The target is a mitochondrial import inner membrane translocase subunit from diatoms (Bacillariophyta), possibly a single domain: MDASALASLTPEQKQAVMMQAQEQANQQVMTAMVESMTEKCFEKCAGVQGDRLDSKEQACLASCQDRFLDVRKAVQDSLEKRQGGM

The starting binder is a nanobody: QVQLVETGGGLVQPGGSLRLSCTASGFLSDDDIITWYRQAPGKQRELVAVIGLSIGLTNYTDSVRGRFTISRDNTKNMVYLQMNSLKPEDTAVYYCNVIASDSWGQGTQVTVSS

Co-folded model of the target and the binder:
């Protein structure tokens, strides 16, 4: 299996496999950031008694999430450039 | 609650440099993410740079990549933004913030003009 796969891969195909593995790692980082974002934003914006979010808390959450999405975009753009444009 | 104060702004000519400082009034956790944002007149606030304190990972928006460097001073809860090769389009009020914070400081004005 491994030997057959290695023997059949061109240098370009080997690079593609490595880039695919890096992209999977990037997705894991992004997933972790999104999970952390949800907890951190909720802690900052929701009250202690929060069964429901009022309009102020909902606006706070949306603003907090926008900042995490900005960072996610910058990380993703940077990783694409490091792999594609180095 | 951590409050951040921005300093170091000023008037500079194109091609010049400035170093902005971001000073925390309290404790920054190692799992915090510190951001610099900027807001130009008539525009929305936009991300400039980010540093993750636990792993030291830095990132930048494309418009400043290669010109700006974010760094930290681990002894003083300070974060810096070194801005080189400044352009008129970099003119803005610059803000630093912990990523999950719901409040913004006063910011520091950077003006790049000939």

The site is helical and mixes nonpolar and charged side chains. Binder L47, V50 and I99 rest against target V71, binder Y37 and W104 lie against target R67, and binder D31 forms a salt bridge with target K40. Numbering is sequential along each chain and follows no antibody scheme, and all substitutions are in the binder. Structures and outcomes are computed rather than measured, with each effect judged by comparing the scores of predicted interfaces.

Round 1 tests T58A in CDR2, and predicted affinity is essentially unchanged. Neither threonine nor alanine keeps a steady contact with the target, so the hydroxyl appears dispensable. The starting design remains the baseline.

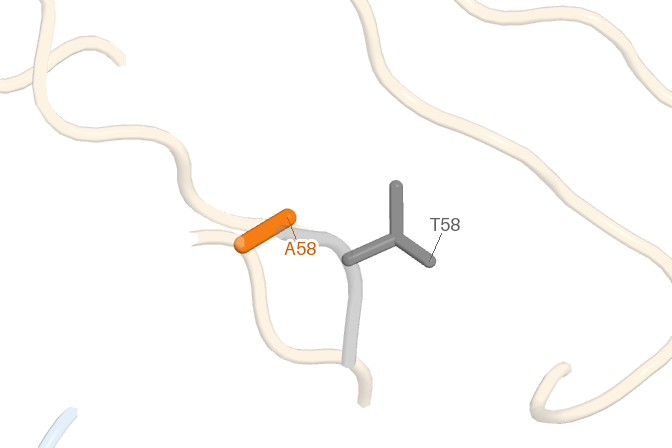
T58A has no target residue near enough to draw; close-ups show the old side chain in gray, the new in orange and target residues in blue. Each close-up shows one of several predicted models, with close polar atoms joined by dashes; the text counts only contacts that most of the models share.

Round 2 makes T35I in CDR1, and predicted affinity decreases. The threonine only grazes target V71, and the isoleucine variant cannot be placed reliably on the target. Extra bulk or the loss of the hydroxyl may be responsible.

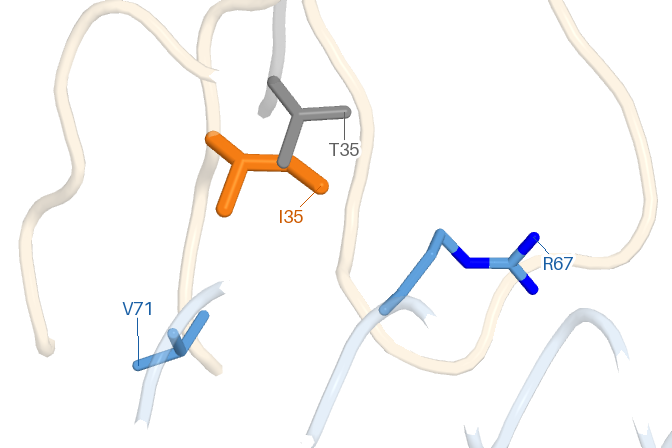
T35I with target R67 and V71.

In round 3, T35M is inferior by the score. Methionine is flexible and unbranched, yet it too yields no dependable binding geometry. The position seems to prefer a small or polar side chain despite its nonpolar neighbor, target V71, and T35 stays.

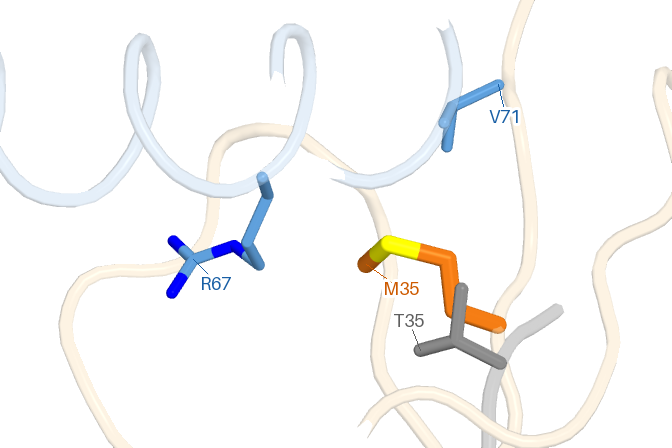
T35M with target R67 and V71.

Round 4 introduces I99V in CDR3, which is expected to give a weaker binder. The isoleucine lies against target R67, F68 and V71, and its backbone hydrogen-bonds to that arginine. The variant's placement is uncertain, but valine is one carbon smaller and plausibly covers this surface less well.

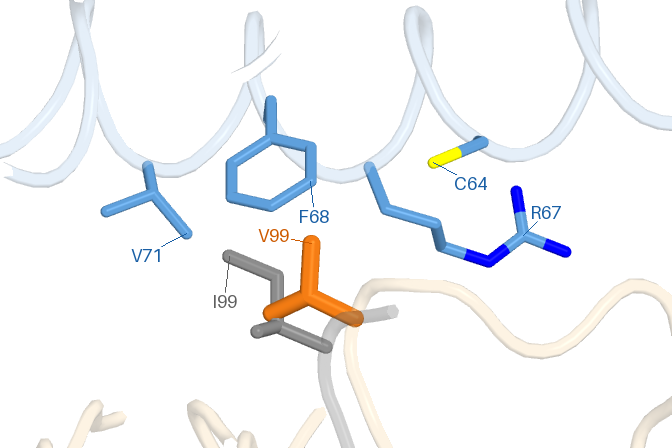
I99V with target C64, R67, F68 and V71.

Round 5 combines D31K/T35F, and the calculation strongly disfavors the pair. No reliable complex emerges. Lysine puts a positive charge where aspartate pairs with target K40, while phenylalanine again enlarges position 35. Either could be harmful, and neither is kept.

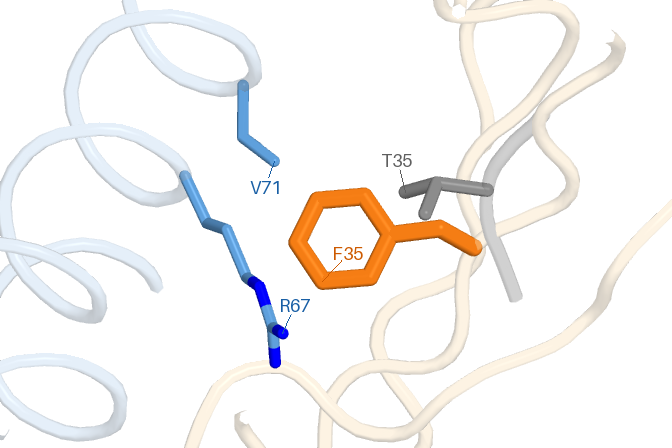
T35F with target R67 and V71.

With S101D in round 6, predicted affinity increases. This CDR3 position keeps its backbone hydrogen bond to target R67 and adds a salt bridge with target K44. A polar side chain that can engage the lysine probably accounts for the gain. S101D enters the baseline.

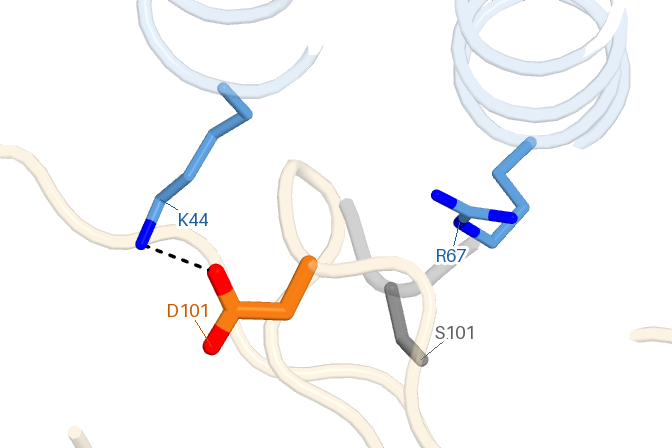
S101D with target K44 and R67.

Round 7 tests I33L/D102W, which is far inferior by the score. In the baseline, CDR1 residue I33 contacts target M33, and CDR3 residue D102 makes a hydrogen bond to target S63 and a salt bridge with target R67. Tryptophan cannot supply that charge pairing, but the variant has no trustworthy pose and the two effects cannot be separated.

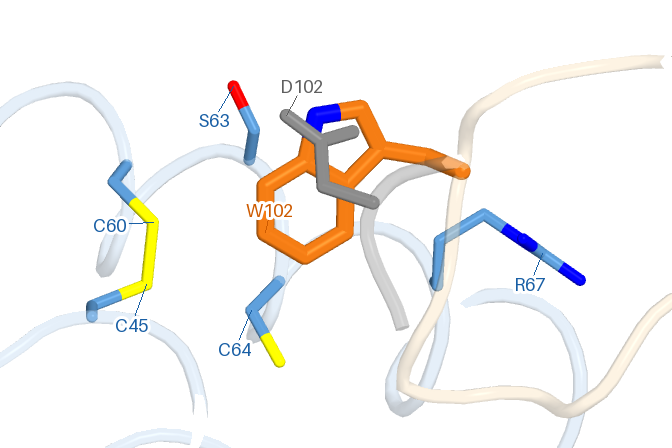
D102W with target C60, S63, C64 and R67.

In round 8, I33L/I99F is expected to be a much stronger binder. Leucine 33 contacts target V34 and M37, where isoleucine meets target M33. Phenylalanine 99 gives up target V71, keeps both the packing and the backbone hydrogen bond with target R67, and reaches target V34, M37, T38 and F68. Elsewhere, binder D31 and D32 settle against target M37 and binder N59 against target A74. Binder D101 loses its backbone bond to target R67, and a like-charge approach between binder R65 and target K81 disappears.

The leucine and the aromatic ring appear to form a shared hydrophobic cluster over target V34 and M37. Neither substitution is tested alone, so the credit belongs to the pair. Both join S101D in the baseline.

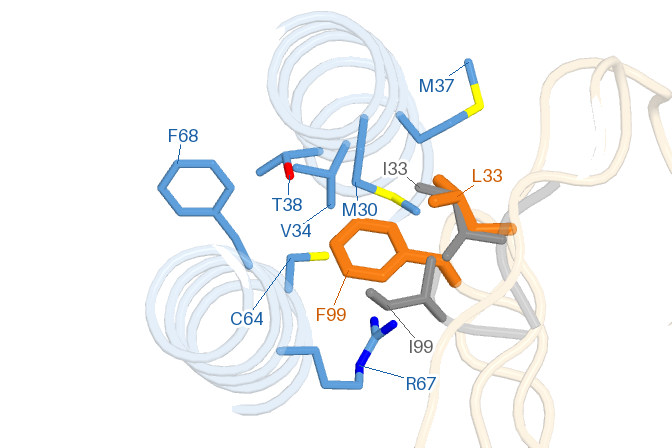
I33L/I99F with target V34, M37, T38, R67 and F68.

Round 9 makes D31F, and predicted affinity decreases sharply. The aspartate now rests against target M37, and although aromatic rings often pack well with methionine, the variant finds no convincing placement. The ring may be too large, or the loop may depend on the acidic group.

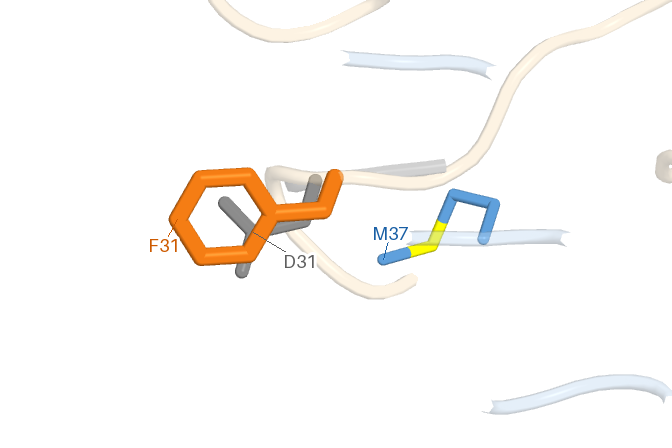
D31F, laid onto the earlier design's pose, with target M37.

In round 10, D32S/A100F is heavily disfavored by the calculation. Serine retains only a trace of the aspartate's contact with target M37. Phenylalanine 100 keeps the alanine's contact with that methionine and adds target K40 and K44, with a backbone hydrogen bond to the latter. However, binder F99 loses target T38, binder D31 loses target M37, and binder N97 loses its hydrogen bond to target R67. The new contacts seem to come at the expense of more useful ones.

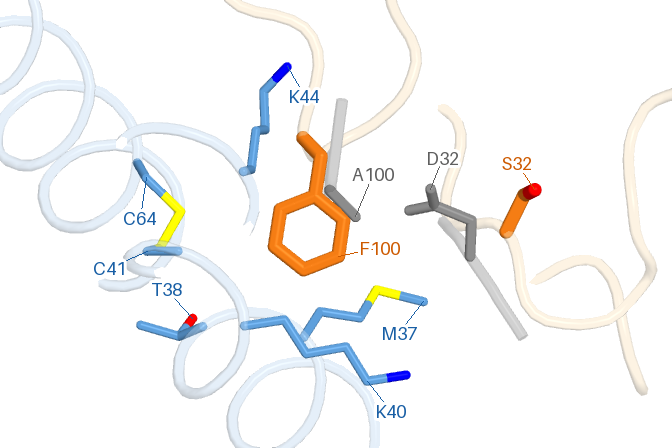
D32S/A100F with target M37, T38, K40 and K44.

Round 11 tests L33I/D101Y, and the result is expected to be a much weaker binder. The restored isoleucine keeps target M37 but trades target V34 for M33 and K40. Tyrosine regains the backbone bond to target R67, yet merely lies against target K44 where aspartate forms a salt bridge. Binder V50 also loses target M30. Altered hydrophobic packing and the missing polar link to the lysine may both contribute.

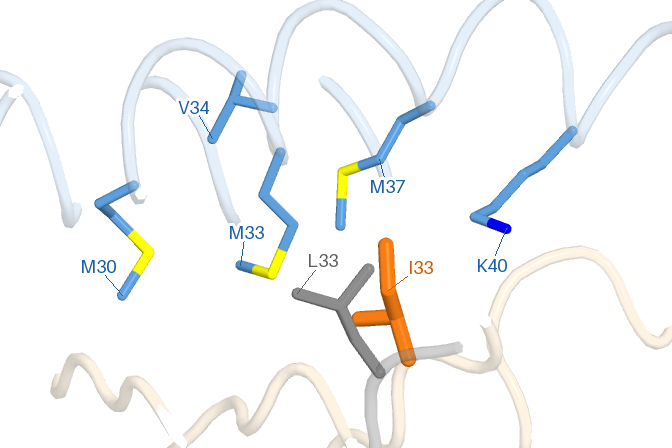
L33I with target M30, M33, V34, M37 and K40.

Round 12 pairs D31L/N97Y and is far inferior by the score. Leucine replaces the aspartate beside target M37, and tyrosine replaces the compact CDR3 amide that hydrogen-bonds to target R67. The modelled complex is too uncertain to show which matters more.

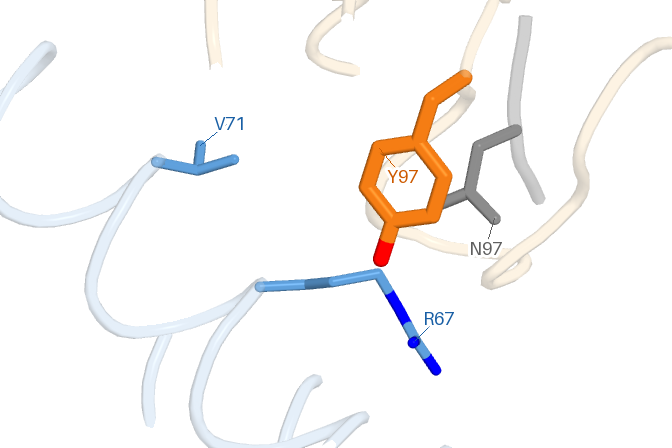
N97Y with target R67 and V71.

With D32W in round 13, predicted affinity decreases steeply. The aspartate sits against target M37, whereas the tryptophan variant has no well-defined binding mode. As at position 31, contact with a methionine does not appear to mean that a large ring will fit.

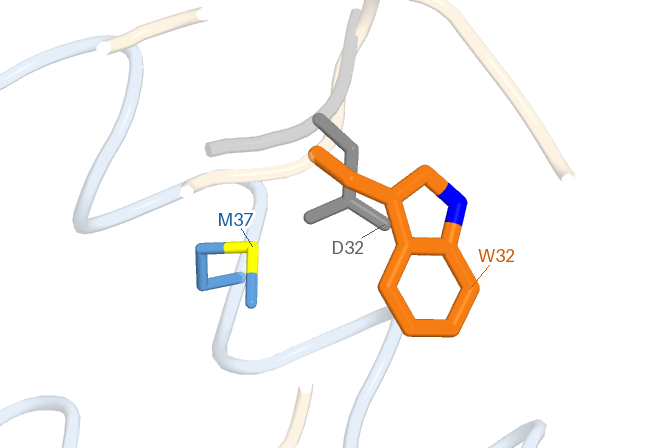
D32W with target M37.

Round 14 introduces D32Y/L53F, which the calculation strongly disfavors. In the baseline, binder D32 contacts target M37 and CDR2 residue L53 only brushes target M33. The variant cannot be positioned with confidence. This is consistent with poor tolerance of aromatics at position 32, although L53F may contribute.

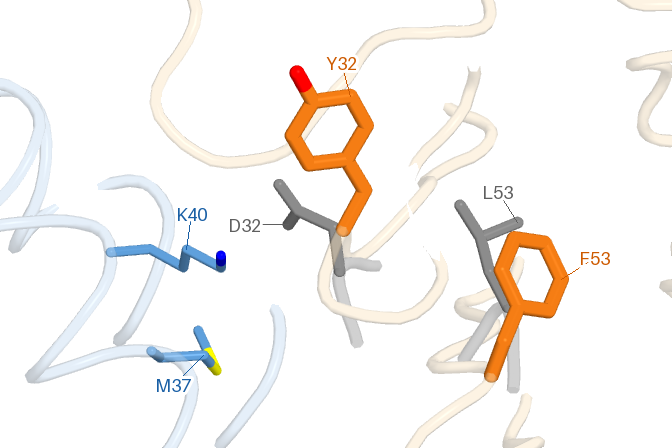
D32Y/L53F with target M37 and K40.

In round 15, L57R/D102L is expected to bind far more weakly. Arginine puts a charge where the CDR2 leucine lies against target N26 and V29. Leucine at 102 removes the carboxylate that holds target S63 and R67. Both are plausible costs, but no credible pose is available to check them.

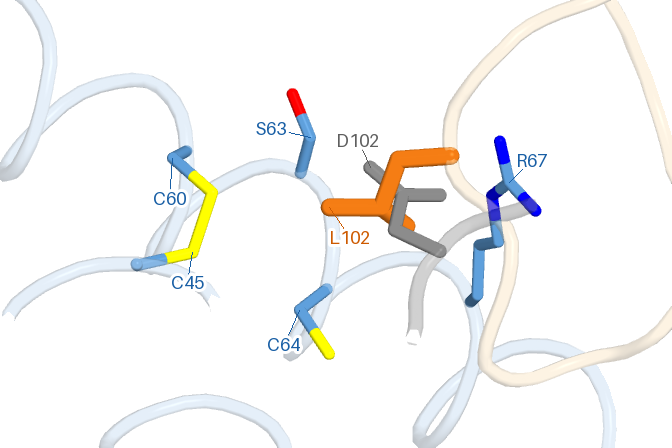
D102L with target C60, S63, C64 and R67.

Round 16 makes A100G/D101G, and predicted affinity decreases greatly. Position 100 leaves target M37 and only skims target K44 and C64, while position 101 loses its salt bridge and has no steady partner. The binder shifts, with its D31 and D32 moving from target M37 to K40 and its L33 losing target V34. Adjacent glycines probably loosen CDR3 in addition to removing side-chain contacts.

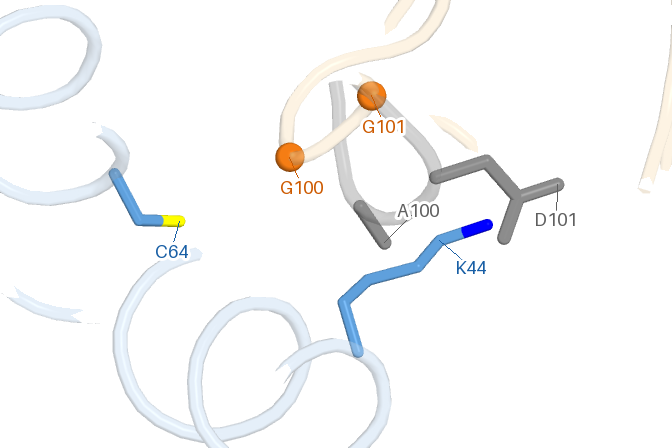
A100G/D101G with target K44 and C64, the old binder laid onto the new pose.

Round 17 tests N59H/N97E, which is markedly inferior by the score. In CDR2, N59 hydrogen-bonds to target Q27 and S78 and fits against target A74 and V75, an arrangement that histidine may not reproduce. Glutamate at 97 could in principle pair with target R67, the asparagine's partner, but the prediction gives no reliable complex in which to assess that.

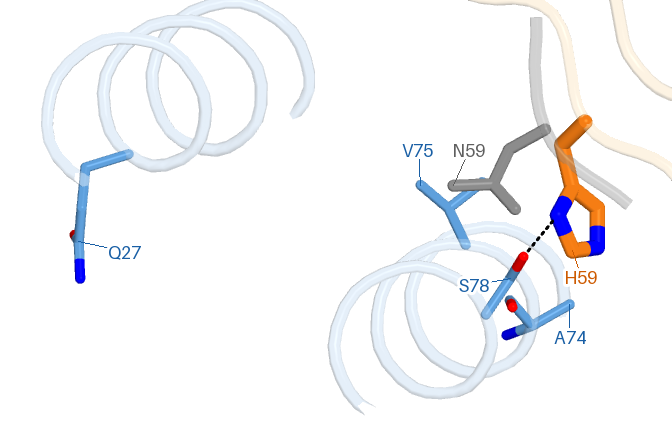
N59H with target Q27, A74, V75 and S78.

In round 18, D101N leaves predicted affinity about level. A hydrogen bond to target K44 replaces the salt bridge, and the backbone bond to target R67 returns. Binder L33 gains target M33, while binder D102 loses its packing against target R67. A polar link to the lysine thus seems sufficient without a formal charge. The baseline keeps D101.

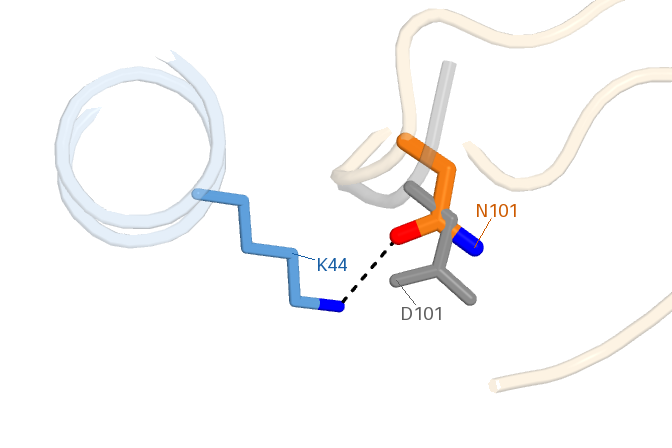
D101N with target K44.

Round 19 combines L57A/D102S, and the calculation disfavors it by a wide margin. Alanine keeps target N26 but exchanges target V29 for M30. Serine loses the bonds to target S63 and R67 and makes only a glancing contact with target K44. Binder D31 and D32 also leave target M37, and binder L33 leaves target V34. Every variant lacking D102 fares much worse, which suggests that it matters, though each carries a second substitution.

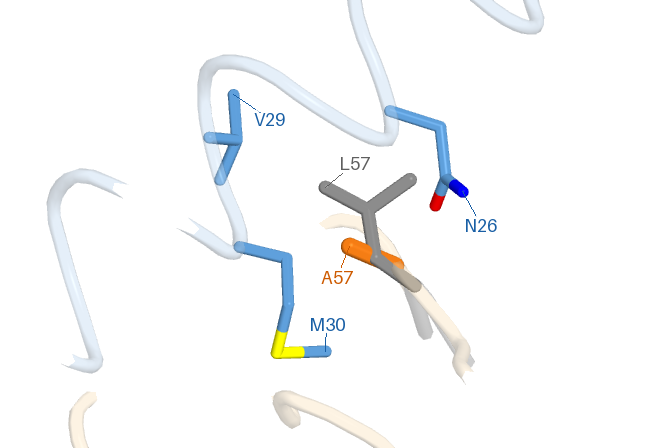
L57A with target N26, V29 and M30.

The best design is the round 8 baseline, I33L/I99F/D101 in place of the starting I33, I99 and S101. It is far superior to the start by the score, and its interface is predicted with moderate confidence.

Its sequence is: QVQLVETGGGLVQPGGSLRLSCTASGFLSDDDLITWYRQAPGKQRELVAVIGLSIGLTNYTDSVRGRFTISRDNTKNMVYLQMNSLKPEDTAVYYCNVFADDSWGQGTQVTVSS

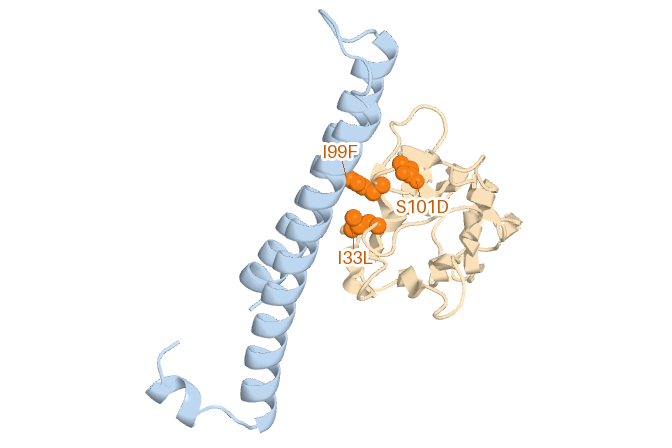
The whole final complex, with the target pale blue, the binder pale orange and the side chains changed by I33L/I99F/S101D as orange spheres.

Against this target, the predictions favor a hydrophobic center bordered by compact polar side chains. Leucine at binder position 33 and phenylalanine at 99 together cover target V34 and M37, with the ring extending to target T38, R67 and F68. Position 101 does best with a polar partner for target K44, either aspartate or asparagine. On the less direct evidence of paired substitutions, the predictions also favor keeping binder D102 and N97 at target R67, binder N59 at target Q27 and S78, binder L57 at target N26 and V29, and alanine at 100.

They disfavor larger nonpolar residues at binder position 35, a smaller side chain at 99, aromatics at 31 or 32, and paired glycines at 100 and 101. Added bulk is favored only where it appears to extend the central cluster while leaving the surrounding side-chain hydrogen bonds and salt bridges largely intact.